User: Which surface of the Knr4/Smi1-like domain-containing protein does this nanobody cover?

Target: MTVDLTLMFERLEHWLAAHAPRIHAELEAGASDADLDALEVATGHRLPAAYRALYGRHLYWGRTFPLDHVPLGHVLHEWLVWQQLEAEFQETQGHTSHPAGAITPQYINLGWIPFLKDWGGNSVGIDLAPGPGGVSGQVITFGRDERDKYVLASSLEDFLQEYLRRLEAGRVTSSLSGDPPGQAEHLALHDASGEPVDTYRTLADLFPGFGASPRR

Starting nanobody: EVQLVESGGGLVQPGGSLRLSCAASGRTFSIDIMAWYRQAPGKGRELVAGISYSRITKYADSVKGRFTISRDNAKNTLYLQMNSLRPEDTAVYYCAANDPGSFMGDIDSEDFYDYWGQGTLVTVSS

Structure prediction before any mutation:
């Protein structure tokens, strides 16, 4: 259980040290159990073991993924923003789930706990309140502009395993960017044609083929 | 409940260098974007440079290549290295920061930032 996650994190860190050393240098110390317990108390949700293990390893993983990792201290703050918006702006019209029934088709769901984010209020996170066809703990896309929502994996464990497999198979491009140029590493997964995903319309585009072959 | 305190300002000759620091204290664990703004006498405040928690940066055109923004997330400290200083860089320099989840605005807009420091004066004169 936790042994498998520990090995997975060691492999990921090893890959980063070898192939993305600037990202590796951004990794921060792990969060305490007390910090994670506080998040559970504040949100009213029990966090899956993999979510706790991810943040217990590093409270911030930097740009390890094609989206920025949400530092633990930011997770509660973002969740509280959504909580405030729910009271005034909840809606169901125009929101969809892919596959149908897996994600509750609504704008805001306080059971969605982020771990990756863009700069526009959109996230990848775990879904602790899925629709009838979904699985608690499934990894989904959601947020301000993510009206069509996608399941990327049935669990955080499966999400991380698939991501690491892509990295170790070399199905990723690492590039340097920033201002001034060359200051920040960025990782882009390859699409089905073998090209790095440099642009996207939805967050699911950054994770080509994730969720296409559910692991059940 | 976040306080920002700038330091490192002073008088410098054209072509010289200064390094500004901004120490954040209080409820700092949620700080996301930090920025330097400046206000020259008789002018409005303008963005100099911004930096995200992940160290993605943006610079005003007037300072690109001369100024470098950086941050130390463990110390909640923002820096601005200013090289090749010019008289038009003379201004009060302000540290600004926001909480996460407020990505609706432009980082060039003052309304984007939740917290502001008191400023530190930089004077560039011969």
């Amino acid at each position: 259980m936790t042994v498998d996650l520990t090995l997975m994190f060691e492999r990921l860190e090893h890959w980063l040290a070898a192939h993305a050393p600037r990202i590796h240098a951004e990794l921060e110390a792990g969060a305490s159990d007390a910090d994670l317990d506080a998040l559970e108390v504040a949100t009213g949700h029990r966090l899956p073991a993999a979510y706790r293990a991810l943040y217990g390893r590093h409270l911030y993983w930097g740009r390890t993924f094609p989206l920025d990792h949400v530092p633990l201290g930011h997770v509660l703050h973002e969740w509280l923003v959504w909580q405030q918006l729910e009271a005034e702006f909840q809606e169901t019209q125009g929101h969809t789930s892919h596959p149908a029934g897996a994600i509750t088709p609504q704008y805001i769901n306080l059971g969605w706990i982020p771990f990756l984010k863009d700069w526009g209020g959109n996230s990848v996170g775990i879904d602790l309140a899925p629709g009838p066809g979904g699985v608690s703990g499934q990894v989904i896309t959601f947020g301000r502009d993510e009206r069509d929502k996608y399941v990327l994996a049935s669990s955080l464990e499966d999400f991380l395993q698939e991501y690491l497999r892509r990295l170790e198979a070399g199905r990723v491009t690492s590039s340097l960017s920033g201002d001034p140029p060359g200051q920040a590493e960025h990782l882009a997964l390859h699409d089905a044609s073998g090209e790095p995903v440099d642009t996207y319309r939805t967050l699911a585009d950054l994770f080509p083929g994730f969720g296409a072959s559910p692991r059940r | 409940e976040v306080q920002l305190v700038e330091s490192g300002g002073g008088l410098v000759q054209p072509g010289g260098s200064l390094r500004l620091s901004c120490a954040a204290s209080g409820r700092t664990f949620s700080i996301d974007i930090m920025a330097w703004y400046r206000q020259a006498p008789g002018k409005g405040r303008e963005l100099v440079a911004g930096i995200s928690y992940s160290r993605i940066t943006k610079y005003a055109d007037s300072v690109k290549g001369r100024f470098t923004i950086s941050r130390d997330n463990a110390k909640n400290t923002l820096y601005l290295q200013m090289n090749s200083l010019r008289p038009e860089d003379t201004a009060v320099y302000y540290c600004a920061a926001n909480d996460p989840g407020s990505f609706m605005g432009d980082i060039d807009s003052e309304d984007f930032y939740d917290y502001w420091g008191q400023g530190t004066l930089v004077t560039v004169s011969s």

Expert: It covers the target's helical H74 and H77, strand residue K117, and loops around Y60, W119 and D179. Numbering runs sequentially along each chain, without an antibody scheme. All structures and outcomes here are computed rather than measured, with a predicted interface score deciding each comparison.

User: What do F29S and Y59W do?

Expert: Binder F29 in CDR1 rests against target G73, and Y59 in CDR2 against target D179 and P180. The variant is superior by the score, so both replacements carry forward. S29 only grazes the helix, while W59 keeps the P180 contact and hydrogen-bonds to D179's backbone. That bond may help, but neither replacement is tested alone.

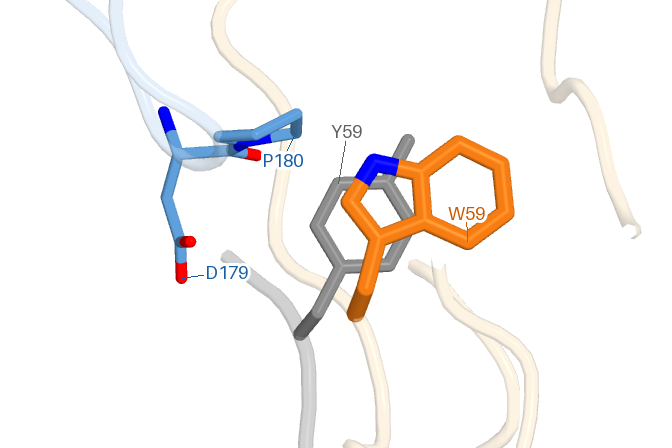
Y59W beside target D179 and P180, with the old side chain gray, the new one orange and target residues blue. Throughout, dashed lines are the polar contacts of just the one model drawn; some don't hold up in repeat predictions, and the text doesn't count them.

User: What about R27Y, D32L and I56E?

Expert: Binder R27 has no steady partner, D32 touches target H74 and forms a salt bridge with K117, and I56 lies against target R63 and W119. This set is far inferior by the score and is dropped. No reliable pose emerges, though removing a paired charge and putting another beside tryptophan could both hurt.

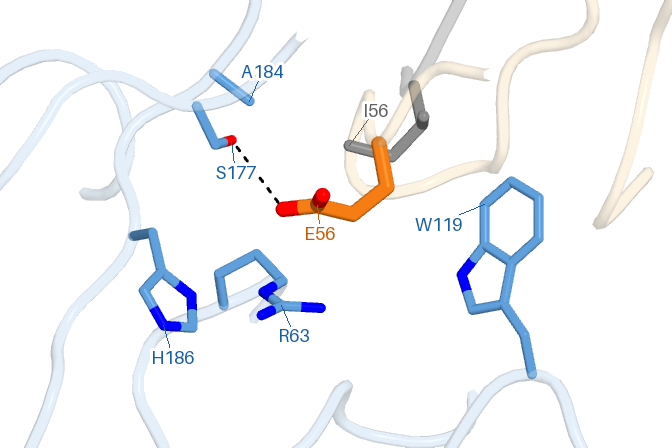
I56E near target R63 and W119.

User: And D32N, I56L and D99E?

Expert: Binder D32 and I56 have those same partners, and D99 in CDR3 meets target H77. By the score, the variant is inferior to the best design so far. Its placement is uncertain, so contacts cannot explain why these conservative replacements cost something.

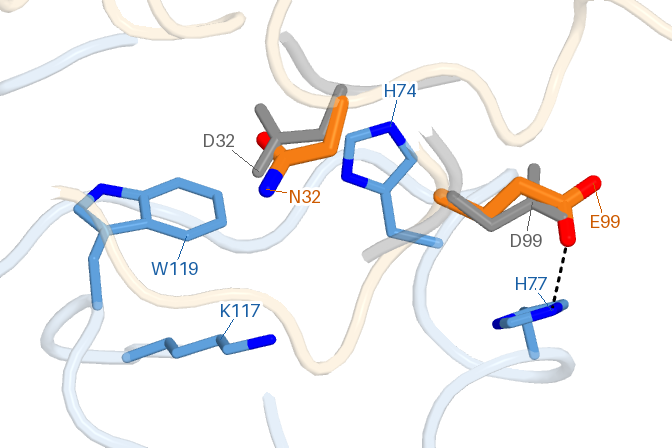
D32N and D99E with target H74, H77, K117 and W119.

User: How does T57N fare?

Expert: Binder T57 hydrogen-bonds to the backbone of target D179. The replacement proves far inferior by the score and is set aside. The binder cannot be placed confidently; in this setting, asparagine's amide may fail to stand in for threonine's hydroxyl.

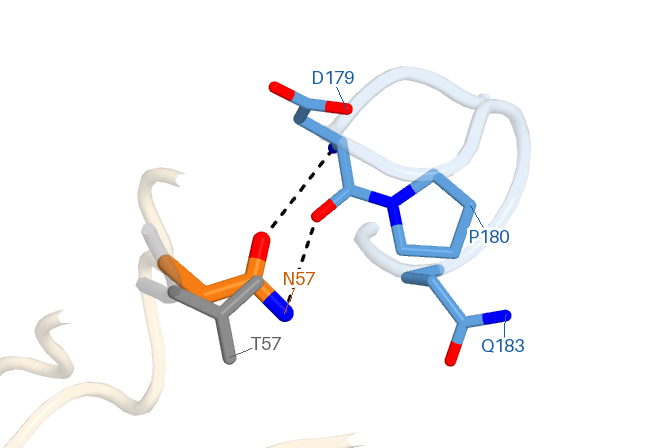
T57N beside target D179, P180 and Q183.

User: What happens with R55N and W59R?

Expert: Binder R55 forms a salt bridge with target E26, while W59 engages target D179 and P180. The pair is far inferior by the score. There is no dependable pose, but losing a charge pair or a broad aromatic face could be responsible.

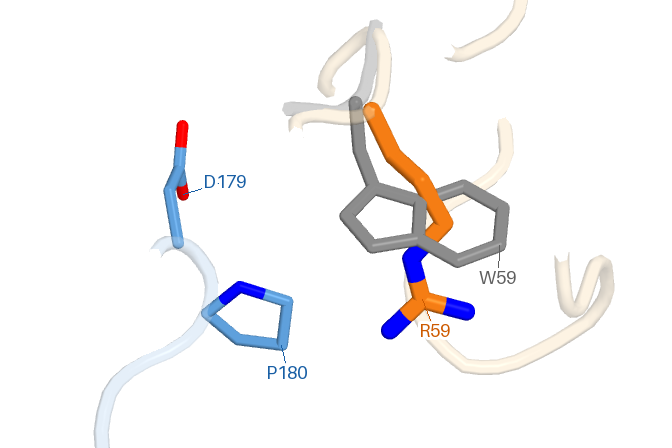
W59R laid onto the earlier design's pose, near target D179 and P180.

User: What does P100V do?

Expert: Binder P100 in CDR3 sits against target H74 and H77. Valine is superior by the score and joins the best design so far. It keeps both contacts, reaches target E78 and bonds to H77 through its backbone, while binder S54 gains a backbone hydrogen bond to target R63. Opening proline's ring probably frees the loop while preserving compact hydrophobic packing.

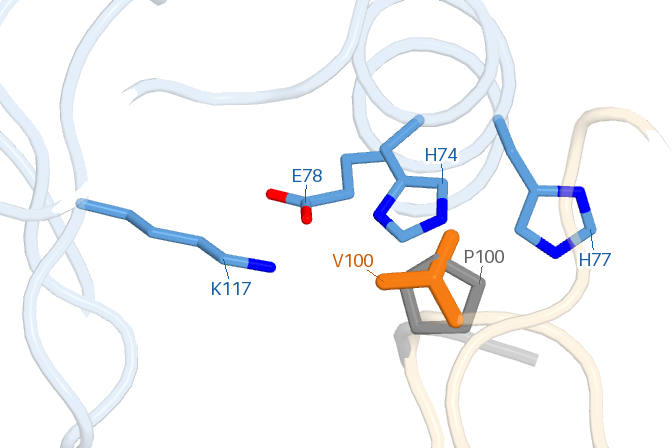
P100V among target H74, H77, E78 and K117.

User: And S54T?

Expert: Binder S54 in CDR2 makes that backbone bond to target R63. By the score, threonine is far inferior, so serine stays. T54 leans on target Y60 and loses the bond, suggesting that one extra methyl group displaces the loop.

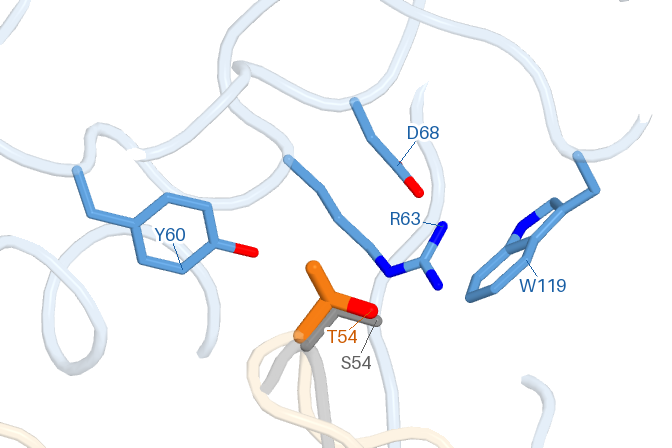
S54T with target Y60, R63, D68 and W119.

User: How about S29L, I31S and S54W?

Expert: Binder S29 brushes target G73 and H74, while the backbones of I31 and S54 bond to target H74 and R63, respectively. This combination comes out far inferior by the score. Its pose is unresolved; crowding by tryptophan would fit the threonine result, though the other replacements may contribute.

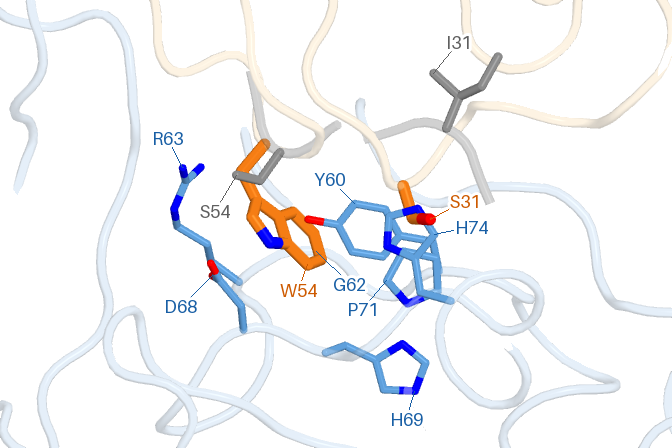
S54W and I31S laid onto the earlier design's pose, near target Y60, R63 and H74.

User: What comes of I31F, D32N and V100L?

Expert: All three binder residues contact target H74, and V100 also meets H77 and E78. The variant is far inferior by the score. Without a trustworthy pose, overfilling the space beside the helix and losing aspartate's charge are only possibilities.

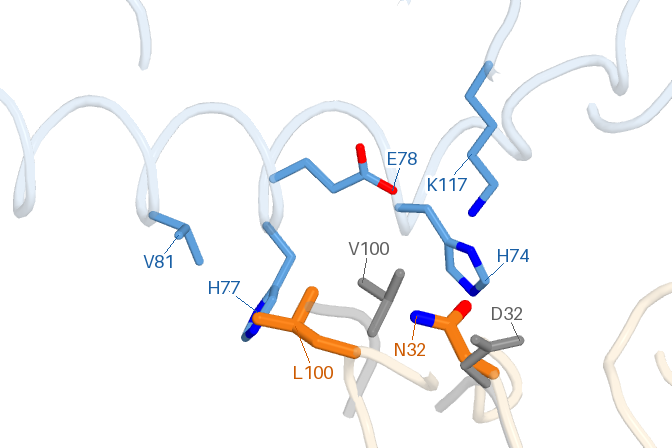
V100L and D32N laid onto the earlier design's pose, beside target H74, H77, E78 and K117.

User: What about T57N, W59Y and S102A?

Expert: Binder T57 bonds to target D179's backbone, W59 now only skims D179 and P180, and S102 in CDR3 has no stable contact. Together the replacements are superior by the score, and all carry forward. N57 hydrogen-bonds to target Q183, Y59 remains peripheral, and A102 bonds backbone to backbone with target G121. Binder S54 and G101 gain hydrogen bonds to target R63 and K117, and V100 trades target E78 for W119. Since T57N alone fares badly, its effect seems to depend on the surrounding sequence.

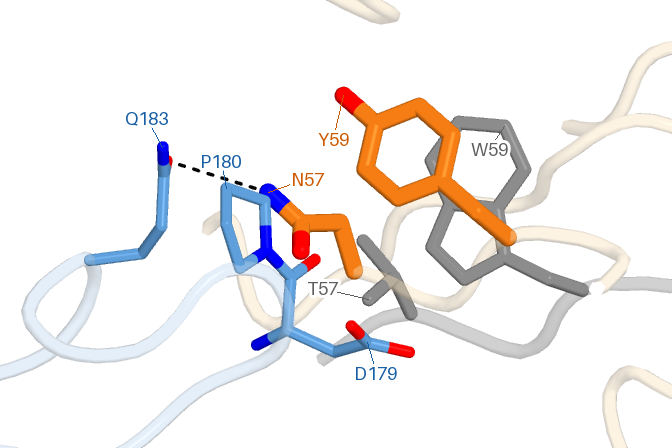
T57N and W59Y beside target D179, P180 and Q183.

User: What does A102S do on its own?

Expert: Binder A102 holds the backbone bond to target G121. Restoring serine is inferior by the score, so alanine stays and earns some credit. The G121 bond disappears, along with the new R63 and K117 bonds, and binder V100 shifts from target W119 back to E78. Alanine likely favors a CDR3 shape that seats several contacts together.

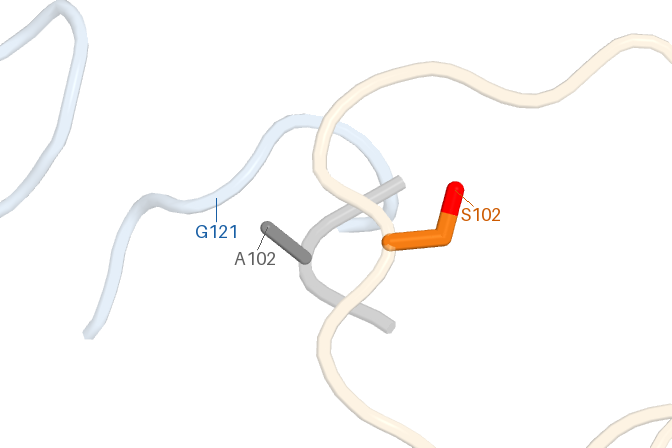
A102S near target G121.

User: And S29N, Y53R and M104L?

Expert: Binder S29 grazes the helix. Y53 nestles among target E28, Y60, P71 and H74, hydrogen-bonding to E28, and M104 meets target W119 through packing and a backbone bond. By the score, this variant is far inferior. No pose is reliable, but arginine may be a poor substitute for a flat ring among these largely cyclic side chains.

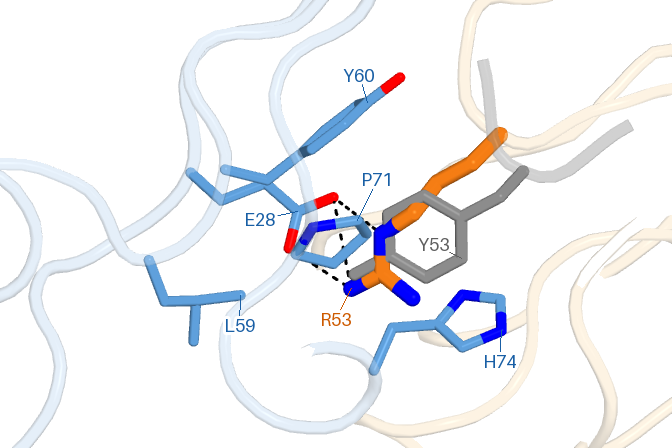
Y53R among target E28, Y60, P71 and H74.

User: How do S29R and A102R fare?

Expert: Binder S29 lightly touches target G73 and H74, and A102 bonds to target G121. The two arginines are far inferior by the score. R29 makes only glancing contacts and R102 no steady ones. Binder I56 gains contact with target W119 as V100 loses it, and the bonds to target R63 and Q183 vanish. As with serine, a disturbed CDR3 is plausible, though R29 may share the blame.

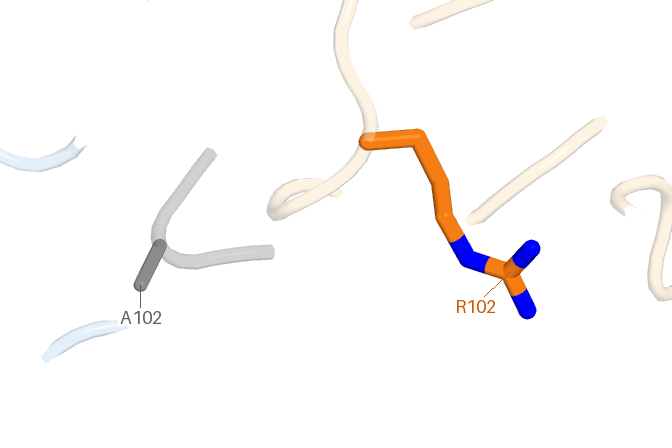
A102R, with the old binder laid onto the new pose.

User: What about K58N, V100Y and F103I?

Expert: Binder K58 skims target D179, V100 touches target H74, H77 and W119, and F103 covers target G120, G121 and R144. The result is far inferior by the score. Y100 reaches target K117 and bonds to E78 but leaves W119, I103 keeps only R144, and N58 has no steady partner. Binder N57 and G101 also lose their hydrogen bonds. Tyrosine's bulk may shift the loop, and isoleucine may cover the glycines less well than a flat ring.

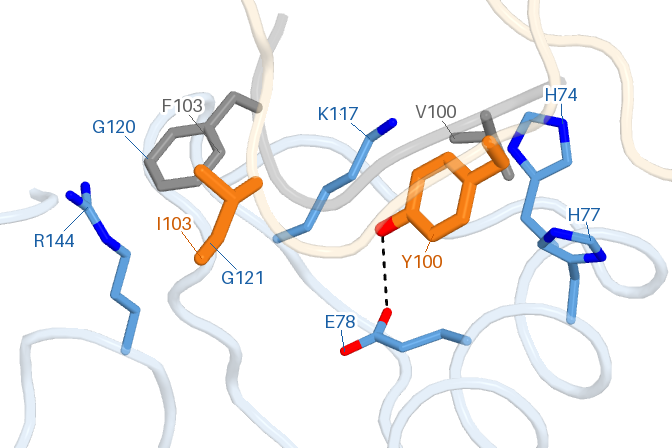
V100Y and F103I with target H74, H77, E78, K117, G120, G121 and R144.

User: Which design ranks highest, and what does this target want?

Expert: The design carrying F29S, T57N, P100V and S102A is far superior to the start by the score, with a moderately confident predicted interface.

Its sequence: EVQLVESGGGLVQPGGSLRLSCAASGRTSSIDIMAWYRQAPGKGRELVAGISYSRINKYADSVKGRFTISRDNAKNTLYLQMNSLRPEDTAVYYCAANDVGAFMGDIDSEDFYDYWGQGTLVTVSS

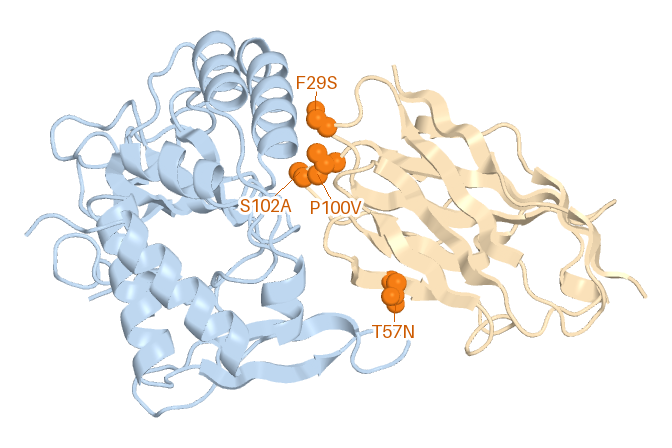
The whole final complex, with the target pale blue, the binder pale orange and side chains that differ from the start as orange spheres.

The predictions favor a CDR3 with compact, hydrophobic V100 against target H74, H77 and W119, and small A102 bonding to target G121. They favor serine at binder position 54 beside target R63, while N57 suits target Q183 only in some sequence contexts. Binder I31 and D32 at the helix, aromatic Y53 and F103, and M104 against target W119 also carry the interface, although none is varied alone.

The predictions disfavor extra bulk at binder position 54 and serine at 102. Variants with larger residues at 100, arginine at 102, or no ring at 53 or 103 also rank lower, though always alongside other replacements.